# Side-chain replacements in a minibinder against a condensation domain-containing protein

The target was a condensation domain-containing protein from Nocardiaceae, possibly a single domain of it: MQWGGTTMFDDAIPVSSSQADIWLAQQFMPAVPFSIAYFVDIVGAVDVDALVACGSRAHREFSSSTMRVFEVDGTPMQRFVAAETEAVEILDCRGHDRPEERARQWMNDDCRTPLSIYGQLVRLRVLRVEDDRVFWYTRAHHIALDGYASMKVLECFYLLRNFIPDRRTFAVRRSGLVAGSPTE

The starting binder was: RIKVFFFDDNDYEEAFENAAKIVEEDADDDDREDIKKVFERVLNLLDPDHDEAVDLFKAALDDDDDN

Predicted structure:
Amino acid sequence: MQWGGTTMFDDAIPVSSSQADIWLAQQFMPAVPFSIAYFVDIVGAVDVDALVACGSRAHREFSSSTMRVFEVDGTPMQRFVAAETEAVEILDCRGHDRPEERARQWMNDDCRTPLSIYGQLVRLRVLRVEDDRVFWYTRAHHIALDGYASMKVLECFYLLRNFIPDRRTFAVRRSGLVAGSPTE
Amino acid sequence: RIKVFFFDDNDYEEAFENAAKIVEEDADDDDREDIKKVFERVLNLLDPDHDEAVDLFKAALDDDDDN
């Protein structure tokens, strides 16, 4: 359960030891994104407004999305602020000469650009590439994804699956969009 | 149709090596080994996260071989 505001004893807590390690590494490596990122390629009749609404709901409900890191006297702390989650933005690439390539380039550039560790740690975007095709983009800073955060990202995907009109063969691929990709 | 693609984040090794060099040269003796152990723990946390996420998606679609 996440709070949208402050309670008497849950407003701020220390980060975990794993979070503290990640925070310290980020201080030494400000240019490193420390993020996991993926996208879901959705083909078919897609109600983009419903997709955005589903993503906005997930943003308010998951602690990874509501988490905010801050410092007290050089010590990292965390709190959870549902009211401050950013909107799920639509990036319409259909006007571009090569919309899919533009969208893939945008995602590749985004996932390589560090987020502020003191800002929102999860980003969701809908990228329109064709009238009947969108990319659902998710990135998350690892400080918000301490092993169990991967399961919370999966919960968001389950919610999206319920709003996609047709069952489709679900396939998971490792992407080669980022330099240094593993072997095929 | 739905397909999922993960972006690779294995660029971290070079960044950690450069950061470790800075720590070796600039950190107080008392902190140097502790900070390097932190880097090692973080790198170990990051390596399996993509594989676990991929495995979780595969498990969630236990009916994906209906061909």

All structures and binding effects described here came from computation, not measurement.

1. Predicted binding after N10Y+N67Q improved, and this design became the parent, the best so far. In a binder loop, N10 had only grazed target A179, whereas Y10 lay against target V32 and P33, and the pose shifted. Binder position 67 made no steady contact either way. The ring covering a nonpolar patch was the likelier cause, though neither replacement was tested alone.

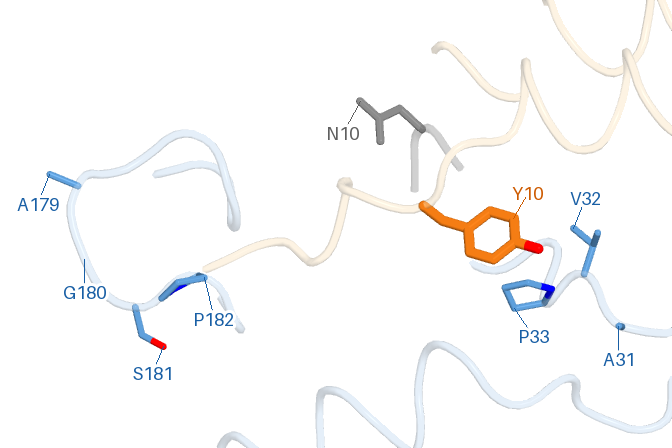
N10Y near target V32, P33 and A179, with the old side chain gray, the new one orange and target residues blue. The close-ups each come from a single predicted structure, whose polar contacts are dashed; some don't hold up in repeat predictions, and the text doesn't count them.

2. What R1G+F5H+A19R produced was far weaker predicted binding, so we kept the parent. Binder G1 and H5 held their backbone hydrogen bonds but lost packing against target V43 and D41, respectively. R19 kept the alanine's contact with target M29 and reached target F28. A long, charged side chain may have suited that greasy surface poorly, but this step could not assign blame.

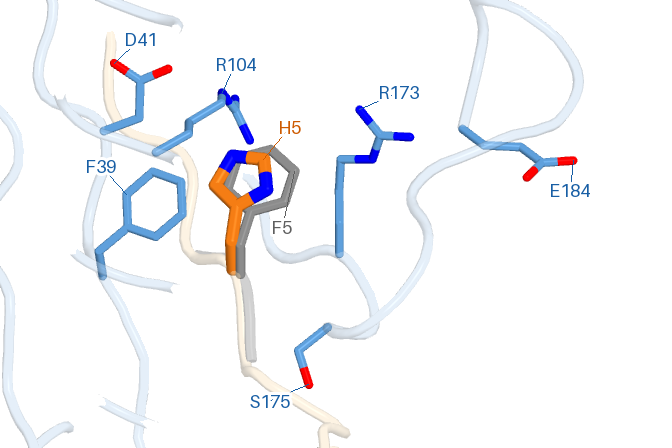
F5H beside target F39, D41 and R173.

3. After K3E+F5H, the binder was expected to bind about as before, and the parent stayed. Binder E3 brought a like charge near target D41, while H5 touched target F39 but no longer D41. Both kept their backbone hydrogen bonds, suggesting that strand pairing mattered more here than the side chains.

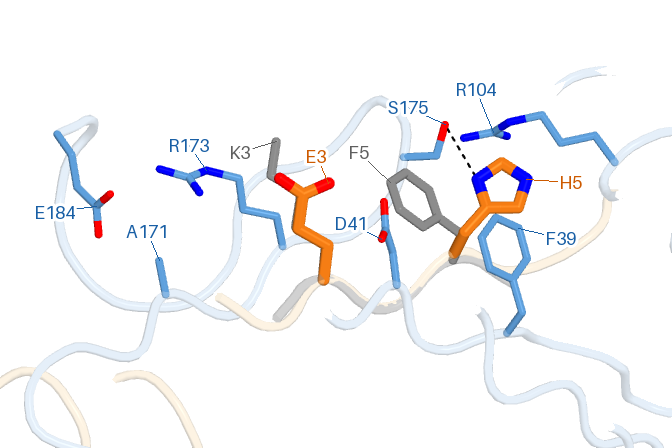
K3E and F5H beside target F39, D41 and R173.

4. We assessed R41Y+V42I+L61F; the binder was predicted to fall far short of the parent and was dropped. Previously, binder R41 had formed a salt bridge with target D21, V42 had nestled against target D21, I22 and A25, and L61 had touched target Y158. The variant could not be placed reliably, leaving no new contacts to explain the loss.

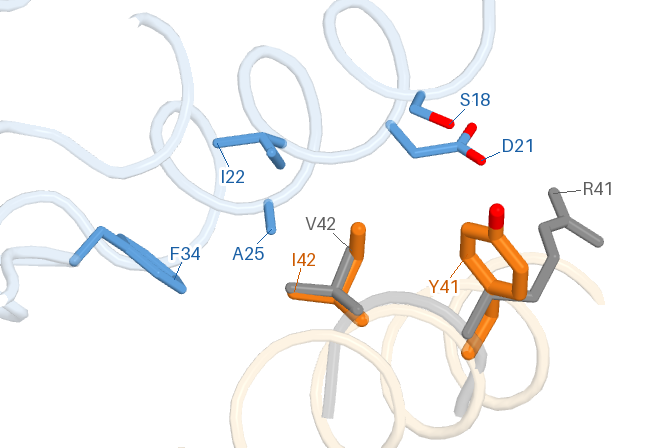
R41Y and V42I with target D21, I22 and A25.

5. Judged against the parent, D9R+V42L greatly diminished predicted binding and was set aside. Binder position 9 traded a salt bridge with target R112 for a like charge near target R174, and the longer L42 lost target A25. The pose moved, and binder Y12 lost its hydrogen bonds to the target backbone. Charge reversal, crowding or both may have been responsible.

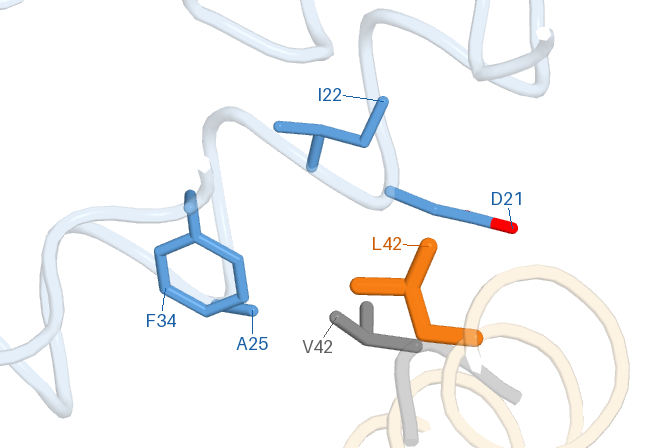
V42L among target D21, I22, A25 and F34.

6. Modelled binding after R1G+D49H improved, giving us a new parent. Binder G1 gave up the arginine's hydrogen bond and packing with target V43, but also removed a positive charge near target R133. Where the parent's D49 had no steady partner, H49 hydrogen-bonded to target H142 and rested against it. Either reduced repulsion or the added contact could have helped.

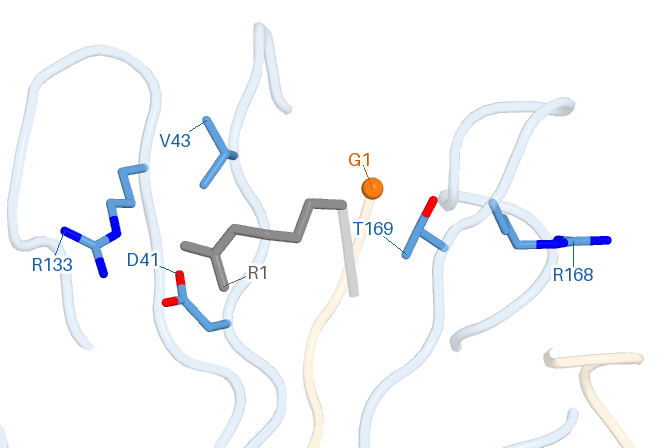
R1G near target D41, V43 and R133.

7. K3E+F5H+F6I produced essentially unaltered predicted binding, and the parent stood. Binder E3 gained a salt bridge with target R173, although it sat near the like charge of target D41. H5 preserved the old contacts. I6 lost the phenylalanine's packing against target I36 and Y38 but added a backbone hydrogen bond to target S175. Gains and losses perhaps cancelled.

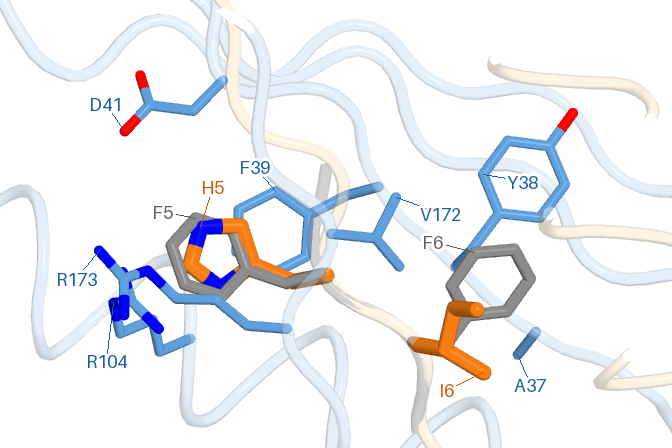
F5H and F6I with target Y38, F39, V172 and R173.

8. After F6D+D51T+L61E, the binder was predicted to bind more loosely, and we kept the parent. Binder F6 had leaned on target I36, Y38 and V172; D6 hardly reached the target. E61 lost the leucine's contact with target F170, T51 lost a glancing one with target R174, and the pose changed. Carboxylates were probably poor substitutes at the two hydrophobic contacts.

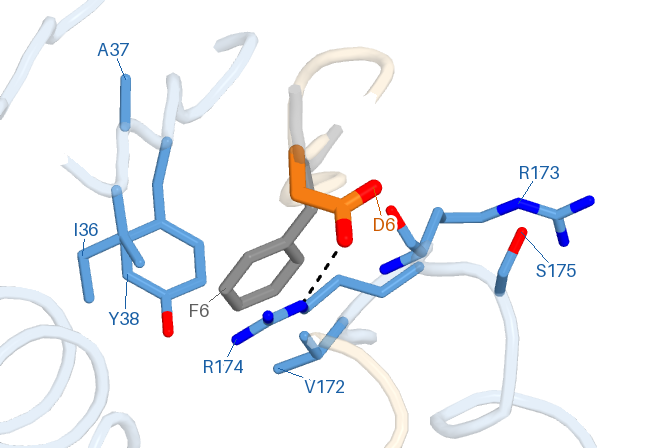
F6D near target I36, Y38 and V172.

9. We assessed F5H+A60F; in the prediction, the binder underperformed the parent and went no further. Unlike the alanine, binder F60 reached target E155, Y158 and L159. However, H5 lost target R173, and binder Y12 lost its hydrogen bond to target F34. Extra contact at one end of an interface evidently did not guarantee an overall gain.

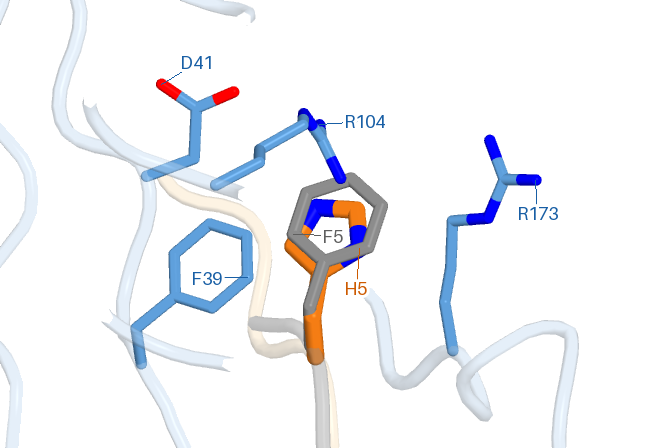
F5H with target F39, D41, R104 and R173.

10. Relative to the parent, F7L+F16L conferred much poorer predicted binding and was discarded. On the binder strand, L7 kept most of the phenylalanine's partners but lost target N108 and C111. In the first helix, L16 retained target M29 but lost F34, and the pose shifted. Leucine preserved hydrophobicity, so the size and flat shape of one or both rings probably mattered.

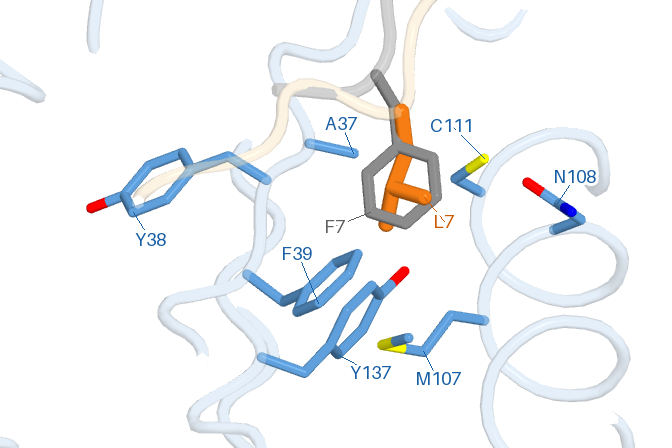
F7L among target F39, M107, N108, C111 and Y137.

11. Computed binding after E52K+L61Y deteriorated, leaving the parent in place. Binder position 52 lost a faint contact with target A149, while position 61 moved from target F170 to E155 and Y158. Elsewhere, binder I2 and V4 lost some packing, and D9 lost its salt bridge to target R112. These indirect losses may have outweighed the new contacts.

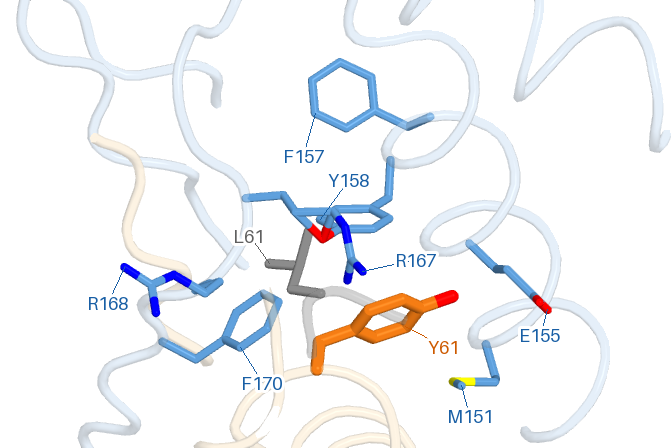
L61Y near target E155, Y158 and F170.

12. What F7S+Y10L produced was far weaker modelled binding, and neither replacement was kept. Binder F7 had filled a pocket including target F39, M107, C111 and Y137; S7 held no steady contact, not even the backbone hydrogen bond to target A37. In the altered pose, binder L10 met target R112 instead of V32 and P33. A small, polar serine plausibly left the pocket unfilled, though losing the tyrosine may also have hurt.

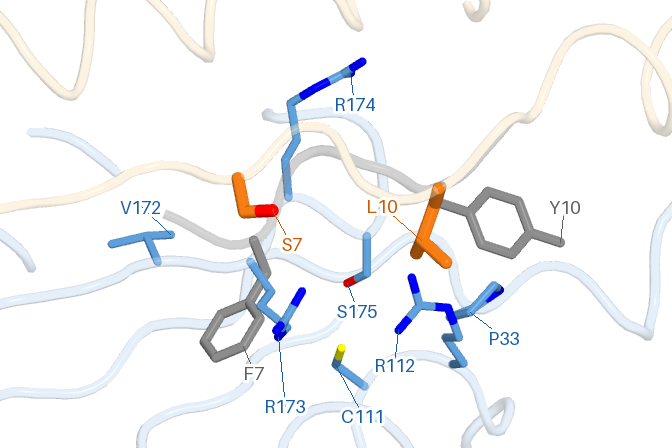
F7S and Y10L near target P33, C111 and R112, with the old binder overlaid on the new pose.

13. After F5H+A15V, the binder was expected to bind much more loosely, so the parent remained. Direct contacts did not explain this: binder H5 kept the same partners, and V15, like the alanine, only brushed target M29 and V32. Binder Y12, however, lost its packing against target V32 and its hydrogen bonds to target F34 and S35. The branched valine, about one helical turn away, may have displaced it.

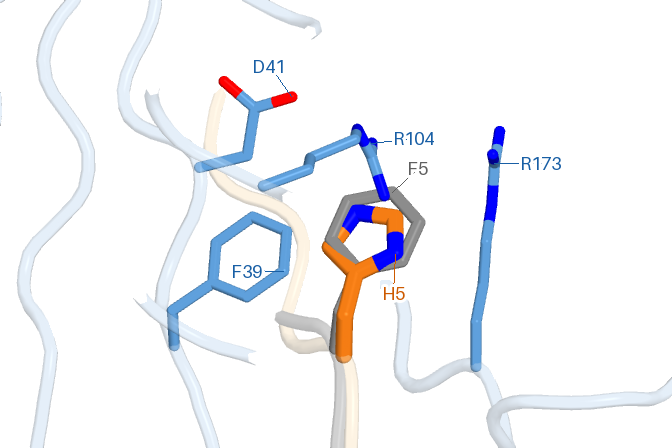
F5H alongside target F39 and R173.

14. We assessed I2L+F7I; the binder was computed to underperform the parent and was not retained. Binder L2 kept target V40 and gained Y158, but lost target I164, F170 and a backbone hydrogen bond to T169. Binder I7 touched the same residues as the phenylalanine had. That pointed toward position 2, although isoleucine might also have filled the pocket less snugly.

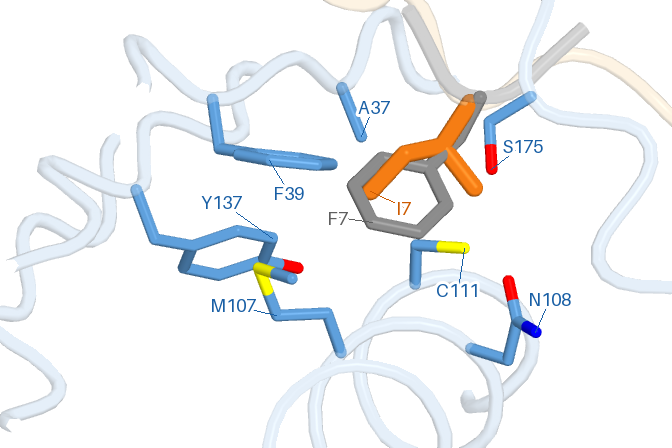
F7I among target A37, F39, M107 and Y137.

15. Judged against the parent, F5H+H50L+A53L conferred improved predicted binding, and all three replacements were carried forward. In the binder's second helix, L50 settled against target I36, which the histidine had only skimmed, and L53 reached target Y38, where alanine had made no steady contact. H5 kept target F39 but lost R173. Added hydrophobic packing by the leucines seemed the best explanation, though neither was isolated.

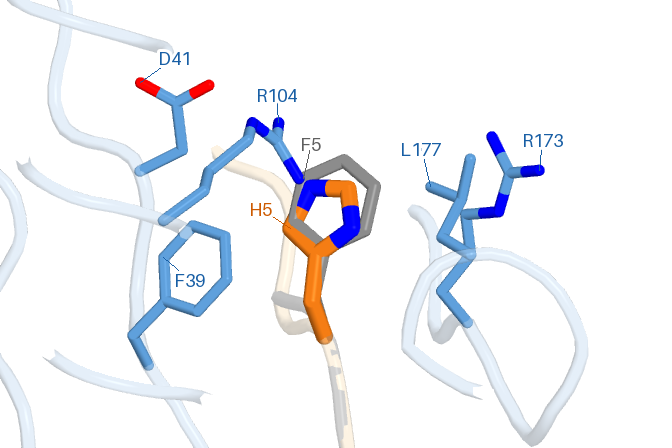
F5H near target F39, R173 and L177.

16. Predicted binding after H5L+D8Y+H49N deteriorated sharply, and the parent stayed. Binder D8 had lacked a steady partner, but Y8 entered the pocket used by binder F7 and took over its hydrogen bond to target A37. Binder F6 now paired with target F39, while L5 moved to target Y38. The strand had apparently slipped by one residue, perhaps drawn by the competing ring. N49 also lost the histidine's contacts with target H142 and L145.

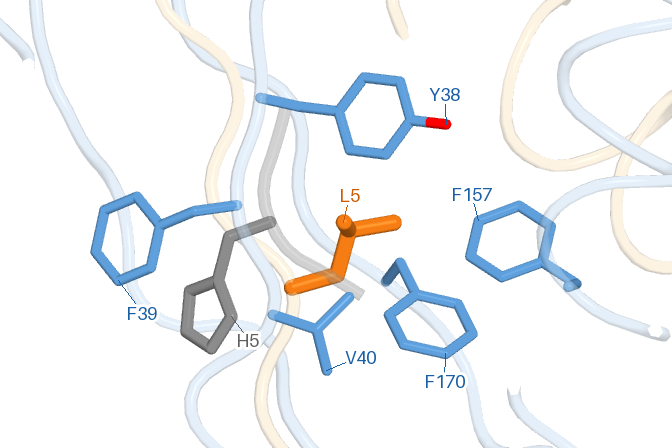
H5L near target Y38, F39 and V40, with the old binder overlaid on the new pose.

17. Y10E+L46F produced weaker computed binding and was set aside. Binder E10 kept target P33 but lost V32, while F46 added target F34 to the leucine's contact with H142. Glutamate probably covered the nonpolar patch less well than tyrosine, though a cost from the bulkier F46 could not be excluded.

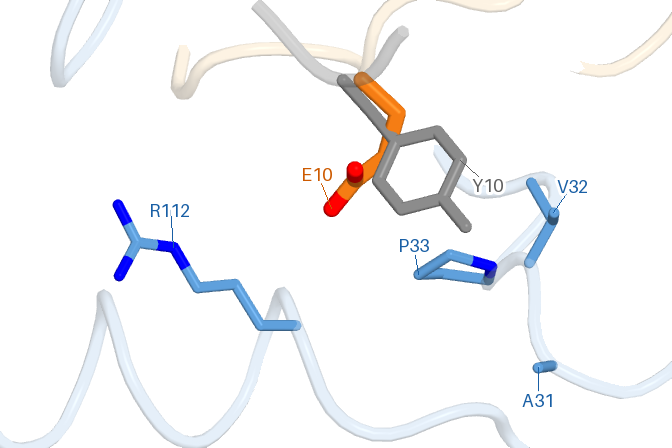
Y10E beside target V32, P33 and R112.

18. After L46I+E52Q+A60F, the binder was predicted to bind about as before, and we kept the parent. Binder position 46 still touched target H142, and position 52 still had no steady partner. F60 pressed against target F157, which alanine had scarcely reached, without any evident net benefit.

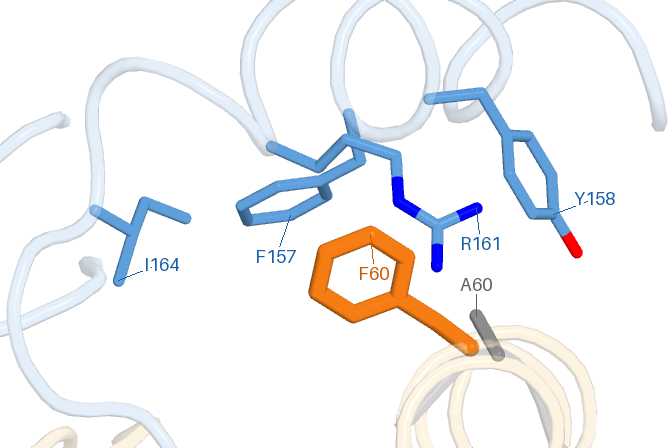
A60F near target F157, Y158 and R161.

The best design came from step 15. It carried R1G+F5H+N10Y+D49H+H50L+A53L+N67Q and was predicted to bind far better than the starting binder, with a confidently modelled interface.

Its sequence was: GIKVHFFDDYDYEEAFENAAKIVEEDADDDDREDIKKVFERVLNLLDPHLDELVDLFKAALDDDDDQ

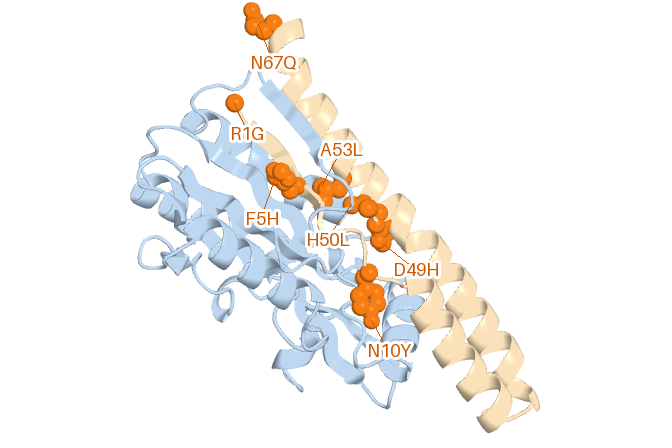
The final complex, with the target pale blue, the binder pale orange and side chains that differ from the start as orange spheres.

So what did this target want? The predictions favored a binder strand paired through positions 3, 5 and 7 with target D41, F39 and A37, with phenylalanine at 7 filling the pocket by target M107 and Y137. Binder position 5 accepted phenylalanine or histidine, and position 6 appeared to need a hydrophobic side chain. Beyond the strand, they favored binder D9 opposite target R112, and aromatic Y10, Y12 and F16 over the target loop from M29 to F34.

Along the binder's second helix, the favored design retained F39 and a compact V42 against the target helix around A25, with R41 bridging to target D21. It added histidine at 49 against target H142 and leucines at 50 and 53 against target I36 and Y38.

Because replacements came in groups, the warnings remained inferences. The predictions disfavored binders with smaller side chains at 7 and 16, a competing ring at 8, acids at 6 or 10, a reversed charge at 9, or extra bulk at 15, 19 or 42.